Shaping a nanobody against a UPF0235 protein

The surface this nanobody covers is formed by a short strand, parts of two helices and nearby loops, and it mixes hydrophobic side chains with charged ones. It belongs to UPF0235 protein UV38_C0003G0035, from unclassified Candidatus Dependentiae. All structures and effects on binding described here come from computer prediction, not from experiment.

Target sequence: MASRNFMKITIKVIPRSGRQLFSLTKEGVLKCYLQSPPEGGRANKELIDQLSEALDIPRRAMCIVQGATSRTKVVEIEGLVSIDEVWERLGLGLQKTIV

Starting nanobody: QVQLQESGGGLVQAGGSLRLSCATSTHLSSKYKMAWFRQAPGKEREFVAVLFLDGGSTDYANSVKNRFTISRDNAKNTVYLQMNSLKPEDTAVYYCAAARKFLPPDNEYNYVNWGQGTQVTVSS

The predicted pose of the binder on its target:
Amino acid sequence: MASRNFMKITIKVIPRSGRQLFSLTKEGVLKCYLQSPPEGGRANKELIDQLSEALDIPRRAMCIVQGATSRTKVVEIEGLVSIDEVWERLGLGLQKTIV
Amino acid sequence: QVQLQESGGGLVQAGGSLRLSCATSTHLSSKYKMAWFRQAPGKEREFVAVLFLDGGSTDYANSVKNRFTISRDNAKNTVYLQMNSLKPEDTAVYYCAAARKFLPPDNEYNYVNWGQGTQVTVSS
Repeated sequence: MASRNFMKITIKVIPRSGRQLFSLTKEGVLKCYLQSPPEGGRANKELIDQLSEALDIPRRAMCIVQGATSRTKVVEIEGLVSIDEVWERLGLGLQKTIV
Repeated sequence: QVQLQESGGGLVQAGGSLRLSCATSTHLSSKYKMAWFRQAPGKEREFVAVLFLDGGSTDYANSVKNRFTISRDNAKNTVYLQMNSLKPEDTAVYYCAAARKFLPPDNEYNYVNWGQGTQVTVSS
């Protein structure tokens, strides 16, 4: 099977949060706040579930390719999602441009 | 694109109550949150309250906590702000806003859909 339209995003996971949110720092670091504790696969499963919901991409189209046991993870996403589309789906769709 | 329309503003004496309404042009799914912000003359727009549409959780600015209540009527695509024990410092234009739920709710720049605003004036 030929690989097409894969995208990697780097995400810093913040476990044991009261609310599941994404945050983008001025430096361009994407944070994902999860309710799960940091142990095992629960945080990783929750991360993929939250990305799937936020990006409207099936869970099976995503996998953690780096940092499975680290708070900084690289997620590979199959599909036509550009980084600009990621921002839009998270809620940064623009009434005005943010520098 | 969803359009938002605020109503219910007006003049009220301190200690009084008002209920603001925000109607949306379409149904917003559970992936959305709706919020109220306010702006007094010469001041920056500030967060007042948020309602998450995926389970009804809410949050409030400390200045309005226990006096204001955000709620929704799913049948009418309408979110409300019940404002009780009003103070002169609550005088502002109140704005309804909507966004997908995935970013922090208290930052005005995370909202892309805004109403035109409704004036609330609290006299002493």

Numbering runs sequentially along each chain, without an antibody scheme. At the start, the binder's third binding loop, CDR3, lays F102 and L103 against a patch that includes target F22 and L90. Binder K31, R100 and K101 form salt bridges with target E53 or D56, while F52 and S57 meet target R19.

Replacements are always in the binder. Each design is compared with the parent sequence, meaning the best one so far.

What does F102L/P104L do in CDR3?

Result: The pair is predicted to boost binding and becomes the parent sequence. L102 keeps the backbone hydrogen bond to target F22 and nestles against F22 and A54, giving up E53 and L90. Where proline only grazed the target, L104 bonds to the F22 backbone and rests on S23. Leucine has the backbone NH that proline lacks, which may help the loop pair with the strand. The binder also shifts: its Y109 reaches target K26 and its N110 reaches target S23, while its K31 and F52 lose their contacts. Neither replacement can be credited alone.

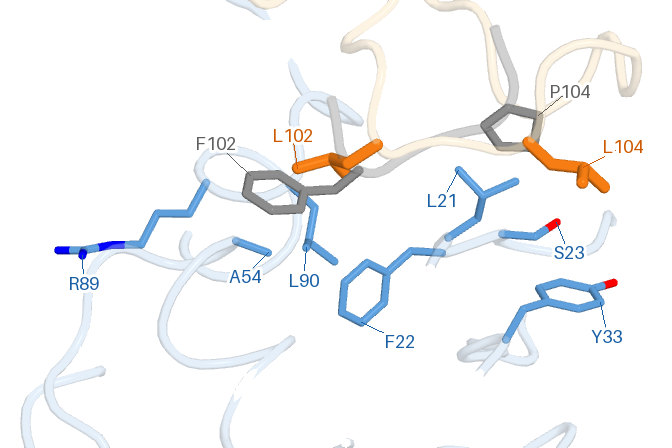
F102L/P104L near target F22, S23 and A54, with old side chains in gray, new ones in orange and target residues in blue. In every panel, a dashed line is a polar contact in that particular model; the text goes by what most predictions agree on, which may be fewer bonds.

How does Y32T/R100Y fare, spanning CDR1 and CDR3?

Result: Predicted binding is sharply diminished, and the design is dropped. Binder Y32 has no lasting contact, but R100 hydrogen-bonds to the backbone of target R89, a bond tyrosine may be unable to reproduce. The variant has no reliable placement, so its contacts cannot be read.

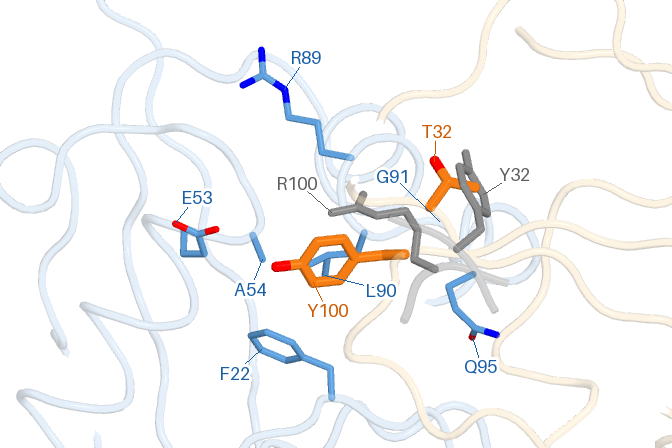
Y32T/R100Y with target A54, R89 and L90.

What about Y32Q/Y109Q?

Result: This design is predicted to diminish binding greatly and is set aside. Binder Y109 lies against target K26, and glutamine offers no flat ring for the lysine's carbon chain. That is only a possible cause, since Y32 also changes and the docking is uncertain.

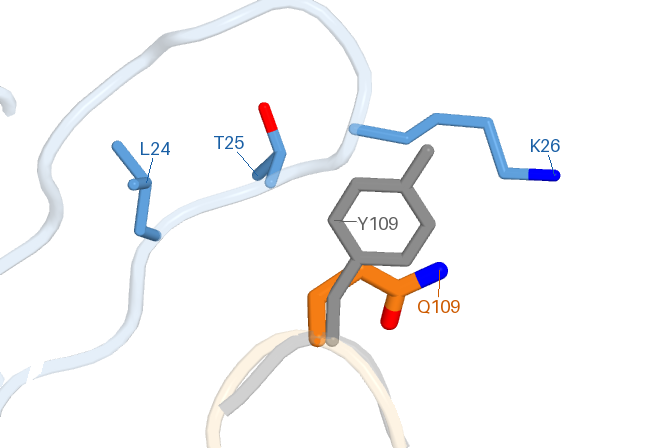
Y109Q, overlaid on the parent pose, beside target L24, T25 and K26.

What follows from L102A/N107T, both in CDR3?

Result: The pair is predicted to diminish binding severely, so the parent sequence stays. No trustworthy complex emerges. Binder N107 only brushes target S23 and L24, whereas L102 fills space beside target F22 and A54, making the short alanine the likelier cause.

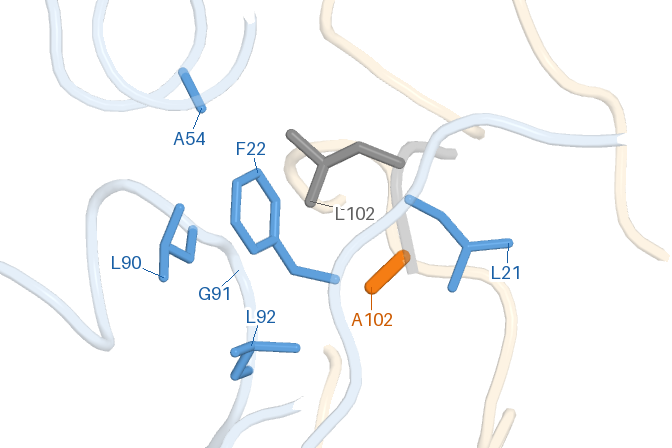
L102A near target F22, A54 and L90.

What does R100Q do by itself?

Result: It is predicted to diminish binding steeply and is discarded. Glutamine can donate hydrogen bonds, but it is shorter than arginine and uncharged, so it may not reach or hold the backbone of target R89. The new pose is too uncertain to check this.

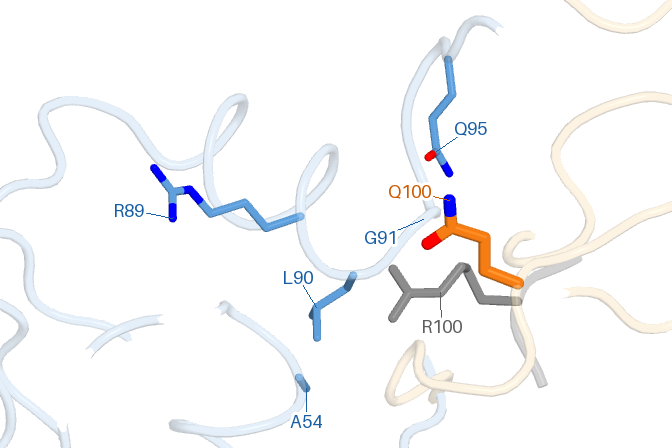
R100Q, overlaid on the parent pose, near target A54, R89 and L90.

How about L28I in CDR1 with N107S in CDR3?

Result: Together they are predicted to boost binding, and both are carried forward. Binder position 28 stays clear of the target, and S107 skims target S23 where asparagine skimmed S23 and L24. These contacts do not explain the gain.

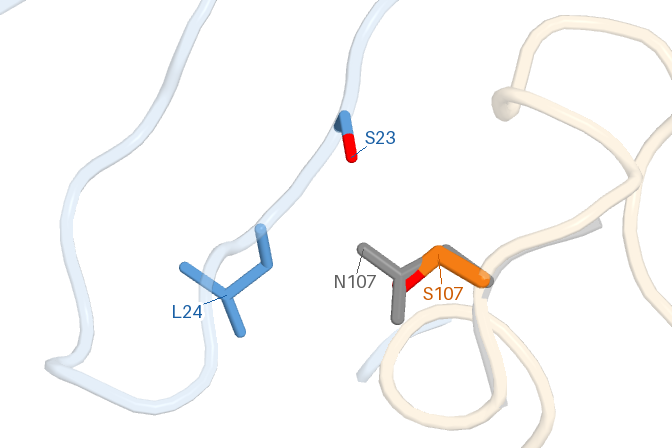
N107S beside target S23 and L24.

What happens with L102Y?

Result: Tyrosine is predicted to diminish binding drastically and is not kept. Leucine's fit against target F22 and A54 gives way to an unresolved pose. Phenylalanine occupied this site in the starting nanobody, so a ring can fit in some settings. Tyrosine's extra hydroxyl may be hard to bury here.

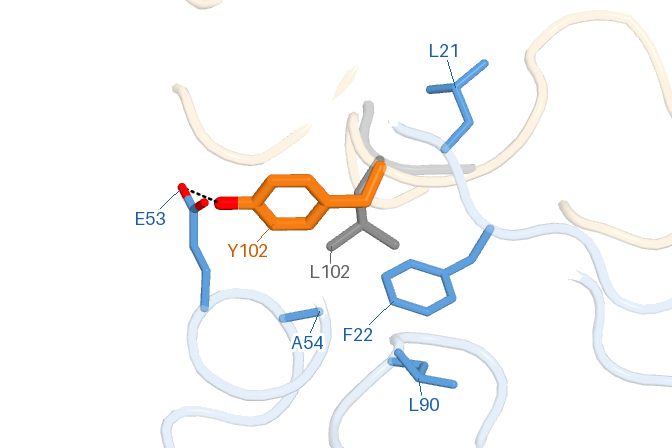
L102Y near target F22, E53, A54 and L90.

What is the effect of L104S/N110T in CDR3?

Result: This design is predicted to diminish binding, and the parent sequence stands. Binder S104 keeps the backbone bond to target F22 and the contact with S23 but loses Y33. T110 touches target S23 and L24 without asparagine's hydrogen bonds to them. Binder S107 picks up a bond to the L24 backbone, apparently too little to compensate.

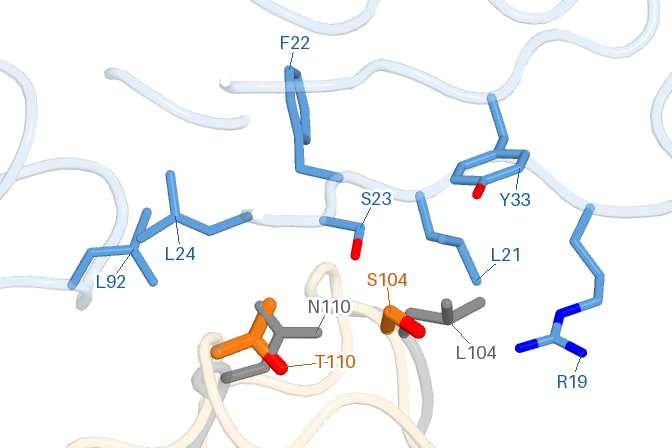
L104S/N110T with target F22, S23, L24 and Y33.

And N110L alone?

Result: Binding is predicted to diminish markedly, and the replacement is rejected. Leucine is about the size of asparagine, but its side chain cannot hydrogen-bond to target S23 or the L24 backbone. The variant finds no dependable pose, suggesting that polarity matters here.

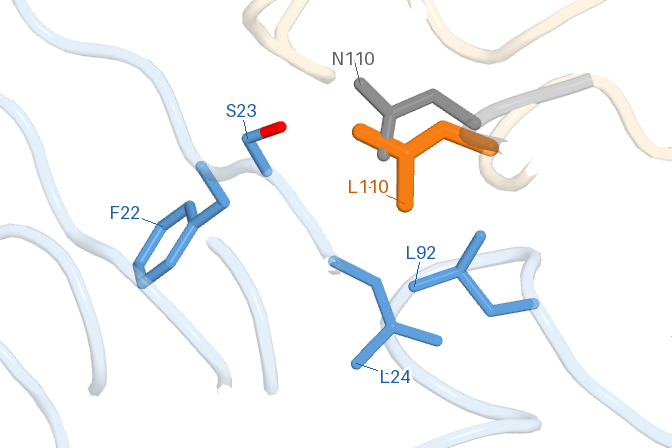
N110L, overlaid on the parent pose, near target S23, L24 and L92.

What comes of L103F/Y109L in CDR3?

Result: The combination is predicted to diminish binding heavily and goes no further. Binder L103 fits against target F22 and L92, and Y109 against T25 and K26. Added bulk at the first site or the missing ring at the second could be responsible, and the uncertain complex cannot separate them.

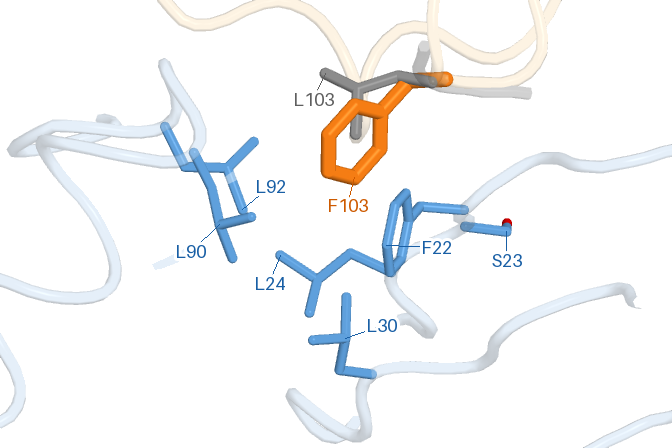
L103F among target F22, L30, L90 and L92.

How does Y109E compare?

Result: Glutamate is predicted to diminish binding by a wide margin and is left behind. It still touches target T25 and K26, but no salt bridge with the lysine appears. Elsewhere, binder L104 loses target Y33 and binder V112 loses target Q95. An opposite charge seems a poor substitute for the ring's broad face.

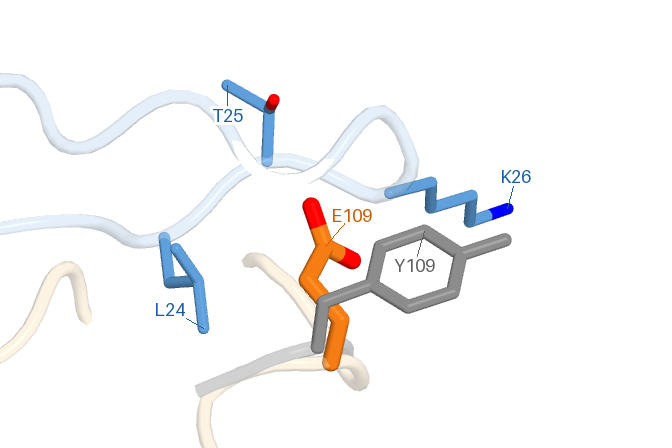
Y109E beside target L24, T25 and K26.

What does L102G/S107N bring?

Result: Predicted binding is greatly diminished, leaving the parent sequence unchanged. Glycine removes the side chain that meets target F22 and A54 and probably loosens the loop, and the binder cannot be placed with confidence. Restoring N107, which only grazed the target, may also contribute.

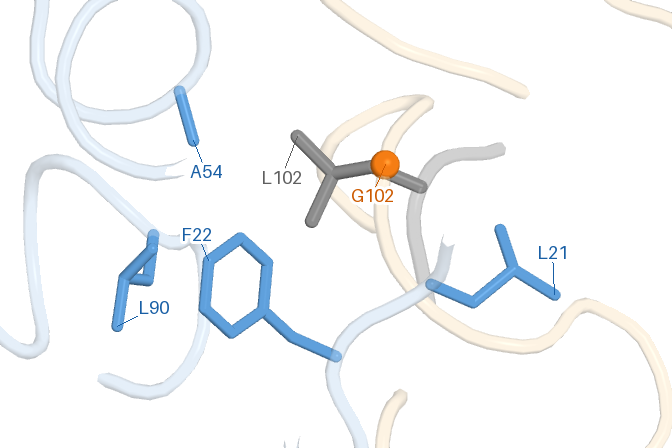
L102G near target F22, A54 and L90.

What about V112A, late in CDR3?

Result: Alanine is predicted to boost binding and joins the parent sequence. Valine touches target L92 and Q95, while alanine touches L92 and L94. The smaller side chain may let this target loop settle more comfortably against the binder.

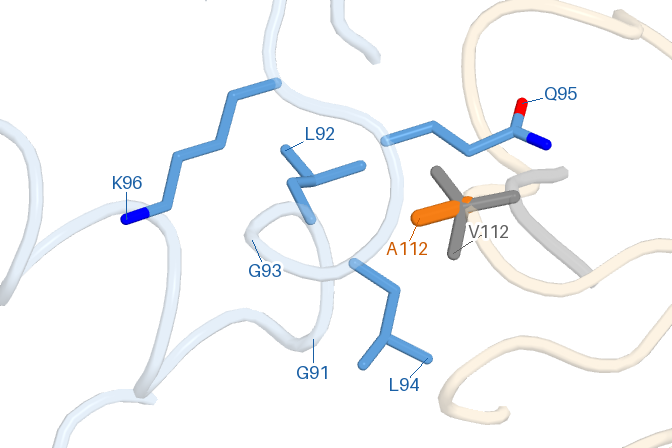
V112A near target L92, L94 and Q95.

How does L102Y/Y111F behave?

Result: It is predicted to diminish binding strongly and is not adopted. The model gives no credible placement. Binder Y111 makes only glancing contact with target Q95, and L102Y alone already had a similar effect, so tyrosine beside target F22 and A54 is the likely cause.

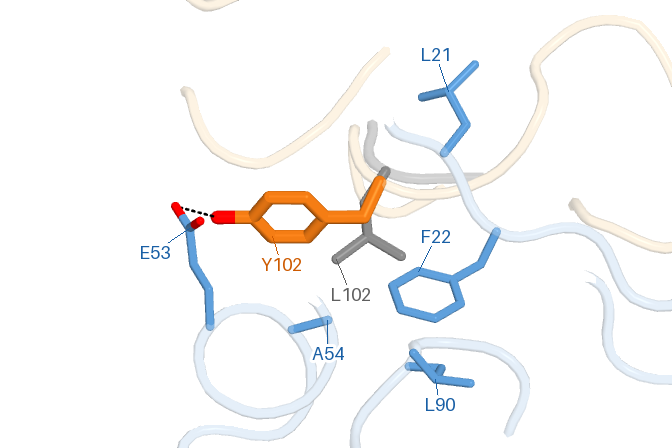
L102Y with target L21, F22, A54 and L90.

What do F52Y in CDR2 and L104D in CDR3 do together?

Result: They are predicted to boost binding and form the new parent sequence. Binder position 52 has no persistent contact before or after. D104 keeps the backbone bond to target F22 and adds a hydrogen bond to S23, whose hydroxyl is a natural partner for a carboxylate. Binder N110 gives up its own bond to S23 and leans on target L24, while the side chain of binder L102 loses contact with F22. Aspartate is the more visible contributor, but it is not tested alone.

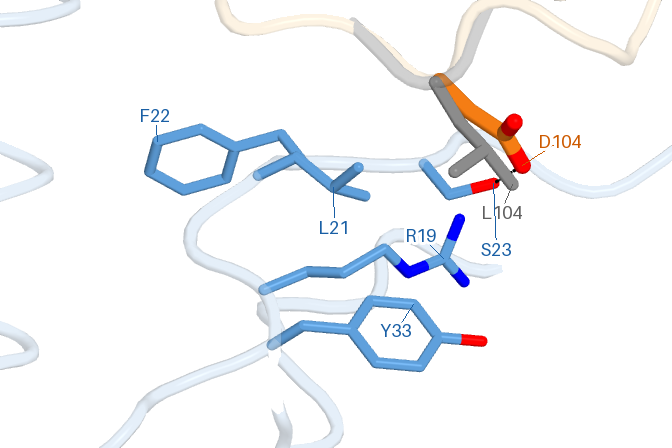
L104D beside target R19, F22 and S23.

What happens with L103F/A112L?

Result: This pair is predicted to diminish binding sharply and is abandoned. Binder F103 adds target S23, L30 and L90 to its contacts with F22 and L92, and L112 still touches target L92. But the pose moves, and binder D104 loses hold of S23, although N110 regains its bond there and Y109 reaches target T25. The larger side chains may push the loop out of position, so more contacts need not mean a better fit.

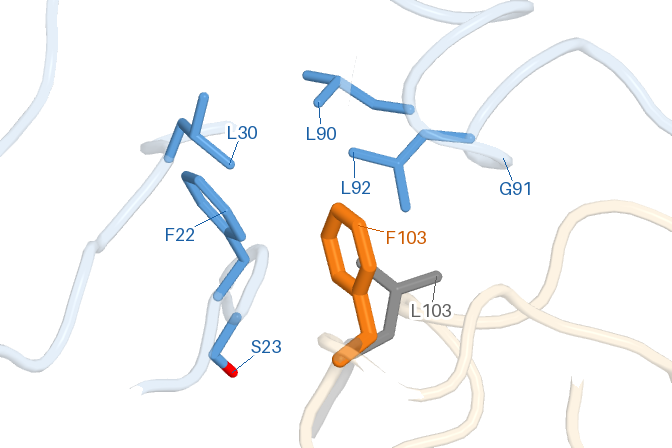
L103F among target F22, S23, L30, L90 and L92.

What does L102I/Y109F change?

Result: Predicted binding is about the same, so the parent sequence is retained. Binder I102 keeps the backbone bond to target F22 and touches both F22 and A54. F109 stays against target K26, and its backbone bonds to Q95. Similar shapes seem acceptable, and the tyrosine hydroxyl appears dispensable.

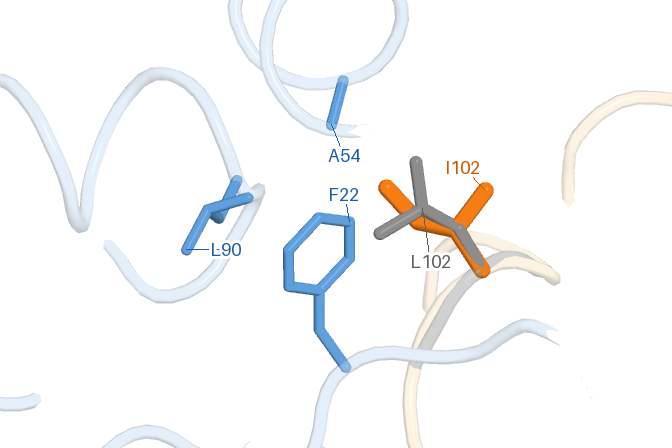
L102I near target F22, A54 and L90.

How does N110L/A112V turn out?

Result: The design is predicted to diminish binding substantially and is passed over. Binder L110 touches target S23, L24 and L92 but loses the hydrogen bond to the L24 backbone. The pose shifts, Y109 takes over that bond, and V112 stays against target L92. Both replacements run against preferences already seen singly.

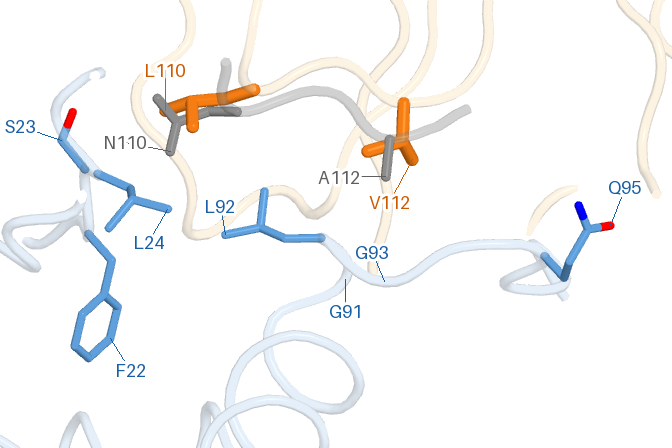
N110L/A112V with target S23, L24, L92 and Q95.

The best design overall carries L28I/F52Y/F102L/P104D/N107S/V112A. It is predicted to bind far better than the starting nanobody, with a confidently modelled interface.

Final nanobody: QVQLQESGGGLVQAGGSLRLSCATSTHISSKYKMAWFRQAPGKEREFVAVLYLDGGSTDYANSVKNRFTISRDNAKNTVYLQMNSLKPEDTAVYYCAAARKLLDPDSEYNYANWGQGTQVTVSS

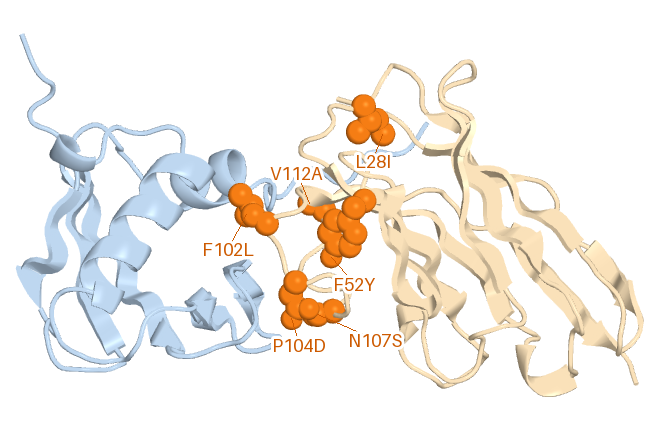
The final complex, with the target in pale blue, the binder in pale orange and side chains that differ from the start as orange spheres.

For this target, the predictions favor a CDR3 that pairs with the backbone of target F22 through binder positions 102 and 104. They favor a medium hydrophobic side chain, leucine or isoleucine, at 102 against target A54, and leucine at 103 against target F22 and L92. Aspartate at 104 suits target S23.

Around that core, they favor arginine at binder 100 to reach the backbones of target A54 and R89, and asparagine at 110 for the backbone of target L24. An aromatic ring at 109 suits target K26, which also forms a salt bridge with binder framework residue E44. Small alanine at 112 suits target L92.

The predictions argue against tyrosine at binder 102, glutamine at 100, glutamate at 109 and leucine at 110. Tiny side chains at 102 and extra bulk at 103 or 112 also look unfavorable, though much of that evidence comes from paired replacements.